# Shaping an antibody against a DUF4347 domain

The starting design was an antibody Fv set against helices and a neighboring loop of a DUF4347 domain-containing protein from Myxococcales. All structures and binding effects here are computed estimates that no experiment has tested.

Target: MSHVLVHLVGDGATREARRLVEHLQASRPAASIIQDELPPHAEVDTALTSASPESSAVCVSHGGPRGLGPDRERVWASAEELGLVFRGRRVYAYACDTAGGLDSLGARAVEAGIAVFVGHEGPITAPLPDEAMEMVESVASAAILGFIDGTDDERALRTLVLEAGDAYLPDDIPIDRAAITAGRPNFWTQSELFDKLAFSLRVHRGQ

Starting design: VH: EVQLQQSGPELVKPGASVKISCKASGYTFTSYQINWVKQSHGKSLEWIGNIYPGSGGTSYNQKFKGKATLTVDKSSTTAYMELRSLTSEDSAVYYCTRLLKRLGIFTYWGQGTTLTVSS VL: DIVMTQSHKFMSTSVGDRVSITCKASQDIGKYLAWYQQKPGQSPKLLIYSASWRYTGVPDRFTGSGSGTDFTFTISSVQAEDLAVYYCQQTYSSHTTFGGGTKLEIK

Here is the predicted structure of the unmutated complex.
Amino acid sequence: MSHVLVHLVGDGATREARRLVEHLQASRPAASIIQDELPPHAEVDTALTSASPESSAVCVSHGGPRGLGPDRERVWASAEELGLVFRGRRVYAYACDTAGGLDSLGARAVEAGIAVFVGHEGPITAPLPDEAMEMVESVASAAILGFIDGTDDERALRTLVLEAGDAYLPDDIPIDRAAITAGRPNFWTQSELFDKLAFSLRVHRGQ
Amino acid sequence: EVQLQQSGPELVKPGASVKISCKASGYTFTSYQINWVKQSHGKSLEWIGNIYPGSGGTSYNQKFKGKATLTVDKSSTTAYMELRSLTSEDSAVYYCTRLLKRLGIFTYWGQGTTLTVSS
Amino acid sequence: DIVMTQSHKFMSTSVGDRVSITCKASQDIGKYLAWYQQKPGQSPKLLIYSASWRYTGVPDRFTGSGSGTDFTFTISSVQAEDLAVYYCQQTYSSHTTFGGGTKLEIK
């Protein structure tokens, strides 16, 4: 299936996400990649139109109730602007705080014209060593690749993330749920982030 | 598509041994544990043990230590369970299943193998 | 061993009714509980995990709730195809254990 990849790059966090973008590109080459701080909406619209009428979009950026952006301060596109740029399309936003609840960015974006919005409730990143972040990015890519391949079902996307995370857990390390239930997850920060990726995932559908 | 295909029904005499197979397909065999579950008389489900196909490492429910032996053949992506010194108490349906380790849940199940131990 | 108790072995209901099946753990297991459905002649099928999360392909009429020691599985409007035995499983310990099962009969 055809898709366009939009990577908003404006700070350290969004620059580090280049590894995820490279992984996605190696697995499912996008018809177009836009990597820019504040790309004109017309450039994204042109990329989508040139790719196909059915092309989906993957956005890698910061997120929040105000919109998607290249850093924590600036907004590239509000919910209304996302509805214009991506009208009638399927969109995955790999960004914090995009999809939690009825007043979320995702909920408002589908009201504004997006057919399907996939995003996450709350934070989905944490500072980790490079090797651990590579595994987290591979796990995060499972839902994004499933979405690119046409999967829109929230439970199916969540299952892809859960299975990917389980595949990266070492066979020999026992998982002690008593210790996890006791609330001390420090040595499980990578595993906690796998859980956050899976359980924060939300799908909003337009009418 | 993930699939676990078990060997067919077994009718055996007390004191014998049996080896049940579980052929896995549709996923990377070495990335997920295979677990075995006993179901007597269409009743409660009872965990027997697991095997890590990558390392061959096993863990057993204490009740089944000495009774069950779990192995894998990576080249054929097949897990095996051998039950020894069979008695009528071993008559059951046996399932292989794939564990999602982080959550402890069994997401894919074989079709089951009926074992009947009869004199 | 963590003992999982389903107090009712059998429950009889009619299509369209709401039915609830209970499961009690012998110790606090947090939310580490799953529910399975086993239809006659079939393998068990995962319905609910982590006490309340529906697995892929599971109809919305199936819900789970509870934490700690007391757990409930609910079918909001029973359908004829819901004739099955329902099992709870604690996923808290690597030595996982199951409830005795509750057979739901549909009139």

Numbering runs sequentially along each chain rather than following an antibody scheme. Heavy CDR-H3 sat at the center, meeting the target's L162, E163 and D166 and reaching its loop at L169 to I175. On one flank, light CDR-L2 and nearby framework lay along the target's R155, R158 and T159. On the other, light CDR-L1 and CDR-L3 met the target's R177.

## The heavy loops and the target's acidic patch

Step 1 tried heavy G54R, and predicted binding stayed level. The CDR-H2 glycine had made no steady contact, whereas arginine packed on the target's D171 and formed a salt bridge with it. An exposed ion pair may barely repay the cost of shedding water and fixing a flexible side chain. The starting design remained the running best.

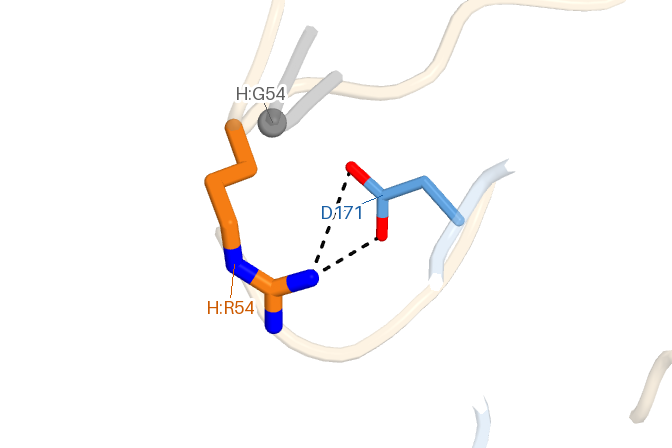
Heavy G54R beside target D171, with the old side chain gray, the new one orange and target residues blue. Each close-up shows one of several predicted models, with close polar atoms joined by dashes; the text follows the consensus of the predictions, so the two can differ.

Step 2 combined heavy R98L, L100Y and L103I, for a large predicted loss. Heavy R98 had paired with the target's E163, heavy L100 had packed on target L162, E163 and D166, and heavy L103 on target L162 and F199. The variant could not be placed reliably, so its contacts were unknown. Removing a charge partner while reshaping both leucines may have disrupted the center, and the edits were dropped.

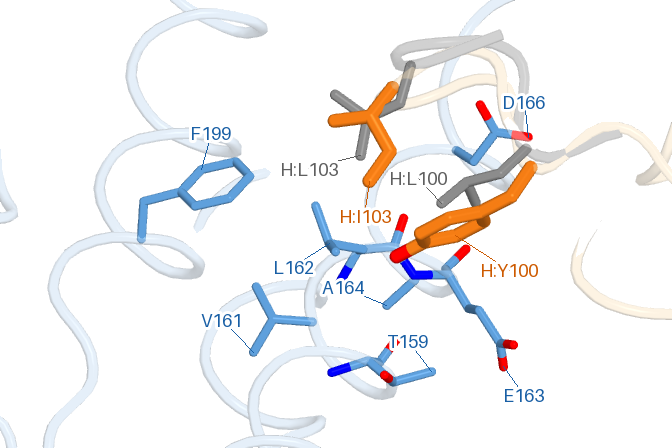
Heavy L103I and L100Y overlaid on the earlier pose, near target L162, E163, D166 and F199.

## Light CDR-L2 and the heavy contacts along the helix

In step 3, light R54I brought a predicted gain. The arginine had packed against the target's R155, putting positive charges close together. Isoleucine kept the packing without the charge, so relief of repulsion is the likely explanation. Elsewhere, heavy Y52 and K101 picked up polar contacts with target D171, while packing on target A156 and A167 fell away. This became the running best.

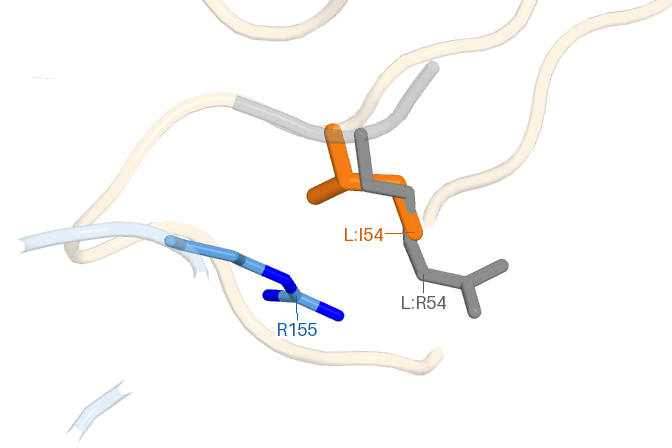
Light R54I next to target R155.

Heavy Y32V, S55F and L103N came together in step 4 and caused a large predicted loss. Heavy Y32 had hydrogen-bonded to the backbone of target E163 and packed on E163 and D166. Heavy S55 had only grazed target D171, and heavy L103 had rested on target L162. No dependable pose emerged. Shortening the tyrosine or putting polar asparagine against a leucine could each have hurt, and none of the edits was kept.

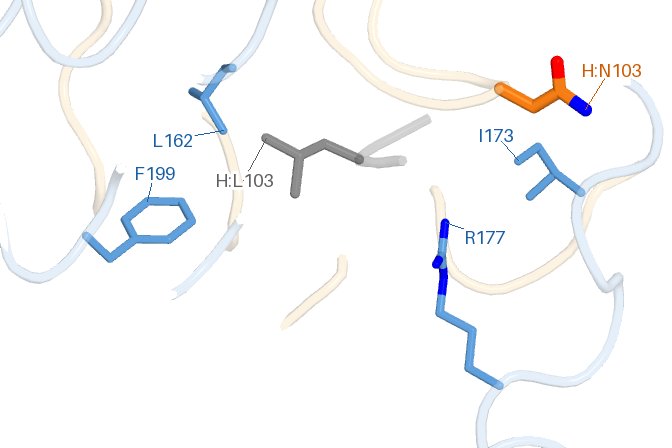
Heavy L103N overlaid on the earlier pose, among target L162, I173, R177 and F199.

## CDR-H3 and its light-chain neighbors

Step 5 made heavy R102Y with light Y32G and T91I, leaving predicted binding about the same. Heavy R102 had formed a salt bridge with target D195 but also sat near the like-charged target R177. Tyrosine hydrogen-bonded to D195 instead and added packing on target N186, S191 and F194. Both light positions lost their contact with R177. Benefits and costs may have canceled, and the running best stood.

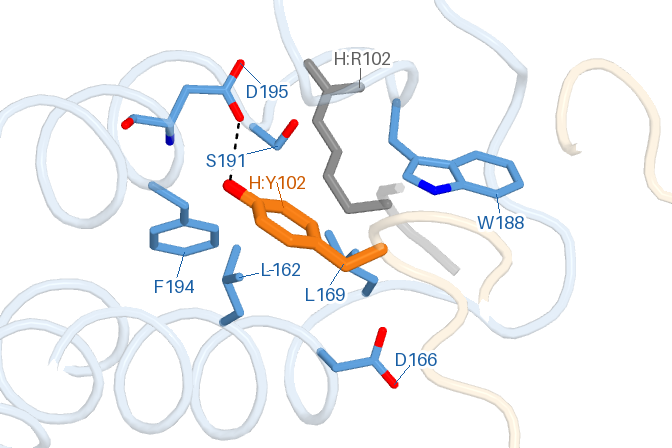
Heavy R102Y among target D166, L169, S191, F194 and D195.

For step 6, the edits were heavy K101R, light Y49S and light Y92E, and the predicted loss was large. Heavy K101 had bonded to the target loop's backbone and paired with its D171. Light Y49 had covered target L162 and F199, and light Y92 had packed on target R177. The model found no convincing placement. Stripping aromatic cover from a hydrophobic patch is one plausible cause, but the edits were tested, and discarded, as a group.

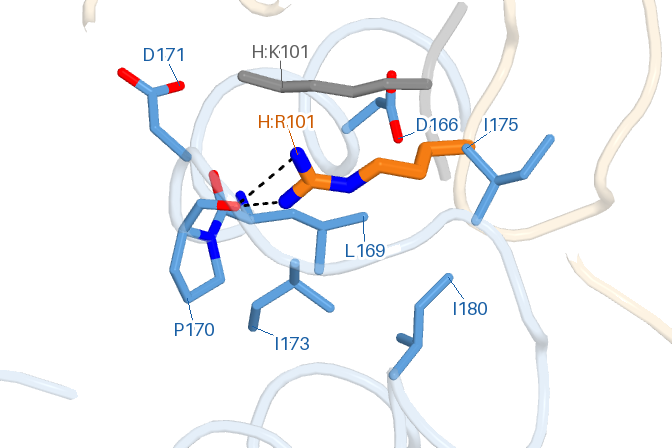
Heavy K101R near target D166, L169, P170, D171 and I173.

Light Y32W, in step 7, made no real predicted difference. Tryptophan packed on the target's R177 just as tyrosine had, and the larger ring found no new partner. The edit was not carried into the next step.

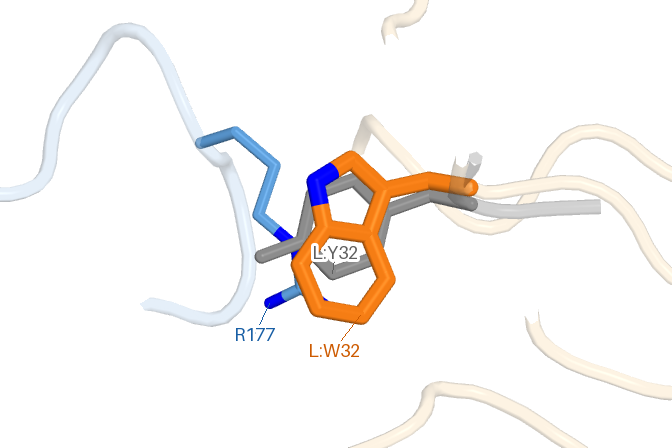
Light Y32W against target R177.

A predicted loss followed heavy K101Y in step 8. Tyrosine kept the main-chain hydrogen bond to target D166 and bonded to the backbone of target I173. It gave up lysine's bonds to the backbone of target L169 and P170, along with the D171 salt bridge. A flexible chain ending in an amine probably suits this loop's carbonyls better than a rigid ring does. Lysine stayed.

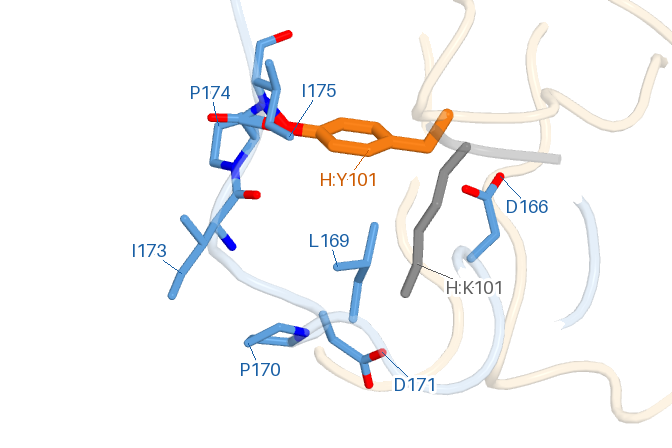
Heavy K101Y beside the target loop from L169 to I175.

## Around the target's T159, E163 and D171

Step 9 tested heavy Y32R, with predicted binding essentially unchanged. Arginine kept the hydrogen bond to the backbone of target E163 and traded ring packing for a salt bridge with that residue. Meanwhile, heavy Y108 lost its own bond to E163. This looked like an even exchange, and tyrosine remained.

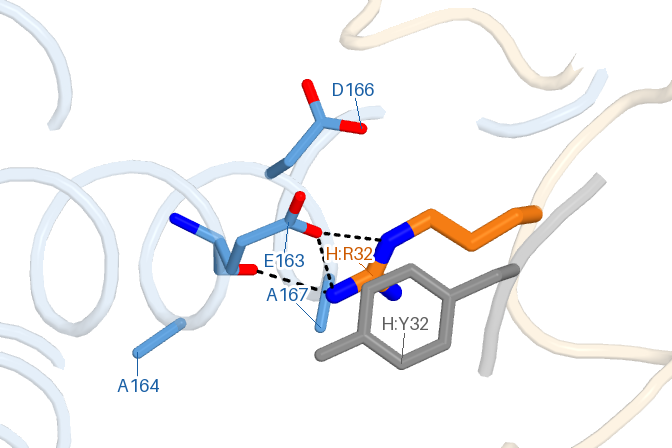
Heavy Y32R near target E163, A164, D166 and A167.

Together, heavy S31K, light I54F and light Y55S produced a large predicted loss in step 10. Heavy position 31 stayed marginal, and light F54 still packed on target R155. Light S55, however, lost the tyrosine's packing on target T159, and neighboring light T56 lost its packing on R155 and T159. CDR-L2 seems to have loosened from the helix, though no single edit could be blamed. All were dropped.

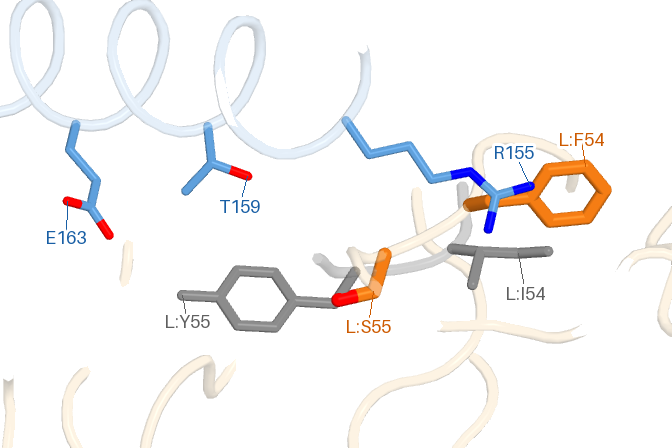
Light Y55S and I54F near target R155, T159 and E163.

With heavy Y52F in step 11, the prediction held steady. Phenylalanine still packed on target D171 but lacked the hydroxyl that had bonded to its backbone. That bond apparently mattered little, and the running best was unchanged.

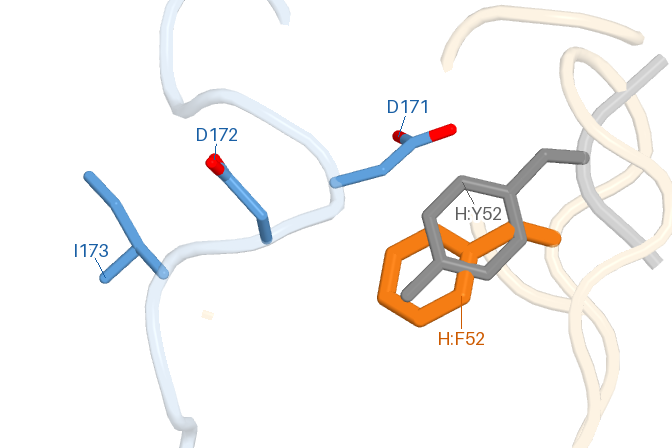
Heavy Y52F beside target D171, D172 and I173.

Step 12 took heavy L100Y alone and gave a large predicted loss. Tyrosine added a hydrogen bond to the backbone of target L162 but lost leucine's packing on target E163. Heavy Y32 and light Y55 also lost packing along that helix, suggesting that the bulkier ring wedged the surfaces apart. Leucine was retained. This edit may have been enough to explain step 2.

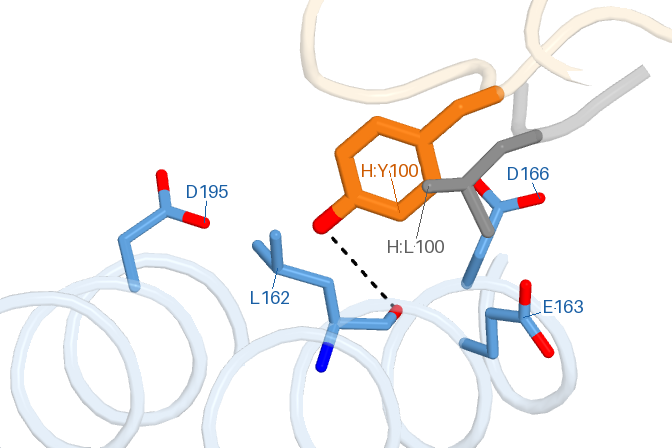
Heavy L100Y among target L162, E163, D166 and D195.

## The target's R177 and the surrounding loops

Step 13 joined light Y32W, Y92L and S94D, yielding a predicted gain. Light W32 now bonded to target T181 and the backbone of R177, while packing on R177 and I180. Light L92 packed on target A178 as well as R177. Light D94 formed a salt bridge with R177, where serine had only brushed target I175. Heavy K101 also shifted toward target I173 and I175, giving up its D171 salt bridge.

Since light Y32W alone had been neutral, the gain probably needed at least one of the accompanying edits. All three entered the running best.

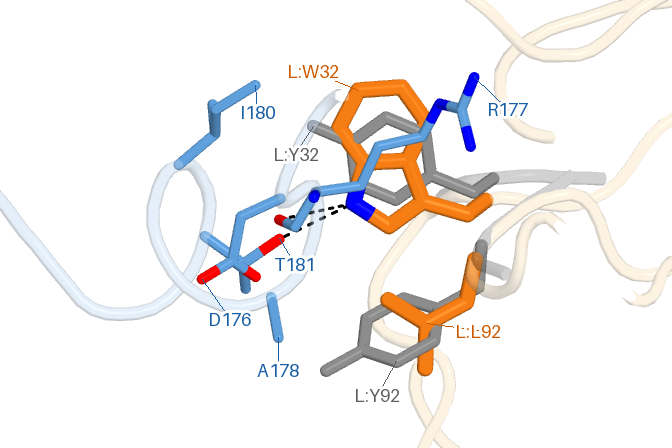
Light Y32W and Y92L around target R177, A178, I180 and T181.

Heavy Y32E, heavy G104W and light Y55L made up step 14, a large predicted loss. The original residues had, respectively, contacted target E163 and D166, skimmed R177 and packed on T159. With no trustworthy pose for the variant, the causes are conjecture: glutamate could repel the acidic helix, and tryptophan might not fit where glycine had. The set was discarded.

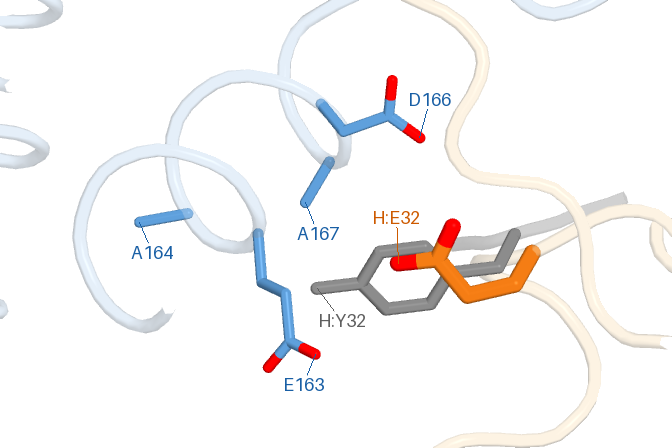
Heavy Y32E near target E163, A164, D166 and A167.

In step 15, heavy Q33Y led to a predicted loss. Glutamine had no steady target contact, while tyrosine packed on target D171 and bonded to its backbone. However, heavy K101 lost packing on target L169, and light T56 on target T159. The new contact may have come at the expense of the wider fit, and glutamine stayed.

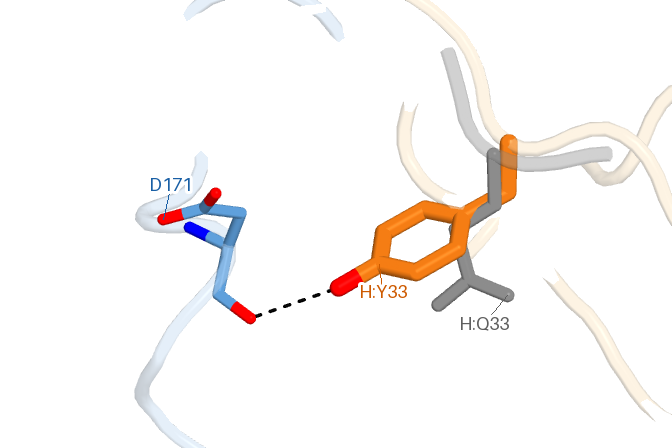
Heavy Q33Y next to target D171.

Step 16 applied heavy R102L with light W32Y and D94L, and the result was a large predicted loss. Heavy L102 could not form the salt bridge with target D195, nor light L94 the one with target R177. Light Y32 still contacted R177 but no longer reached target I180 or T181. Losing these polar anchors together probably contributed, though their shares are unknown. The edits were not kept.

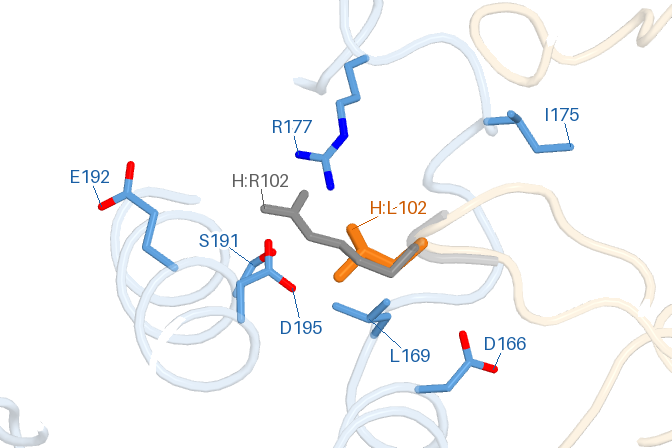
Heavy R102L among target D166, L169, R177, S191 and D195.

## The whole interface

The best design overall came from step 13 and carried light Y32W, R54I, Y92L and S94D, with the heavy chain unchanged. It showed a large predicted gain over the start, with a confidently modeled interface.

Final design: VH: EVQLQQSGPELVKPGASVKISCKASGYTFTSYQINWVKQSHGKSLEWIGNIYPGSGGTSYNQKFKGKATLTVDKSSTTAYMELRSLTSEDSAVYYCTRLLKRLGIFTYWGQGTTLTVSS VL: DIVMTQSHKFMSTSVGDRVSITCKASQDIGKWLAWYQQKPGQSPKLLIYSASWIYTGVPDRFTGSGSGTDFTFTISSVQAEDLAVYYCQQTLSDHTTFGGGTKLEIK

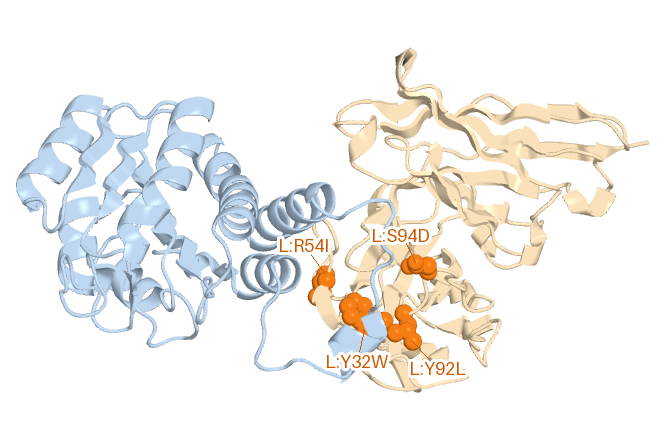
The final complex, with the target pale blue, the binder pale orange and the changed side chains as orange spheres.

The predictions favor a compact hydrophobic residue at heavy 100, where leucine fitted the target helix, and lysine at heavy 101 for the target loop. The best model also used heavy R98 against target E163, and heavy L103 with light Y49 and W53 over the target's L162 and F199 patch. These were never varied singly, so their individual importance remains uncertain. Heavy 102 appears to want a polar partner for target D195, with arginine retained and tyrosine tolerated in one combination.

Beside target R155, the predictions favor uncharged isoleucine at light 54, with light Y55 and T56 still lying on T159. Around target R177, they favor light W32, L92 and D94 as a set, combining packing with a complementary charge.

They argue against tyrosine at heavy 33, 100 or 101, and against arginine at light 54. Extra contacts with target D171 alone brought no predicted gain, so an added bond is best judged by what happens to the packing around it.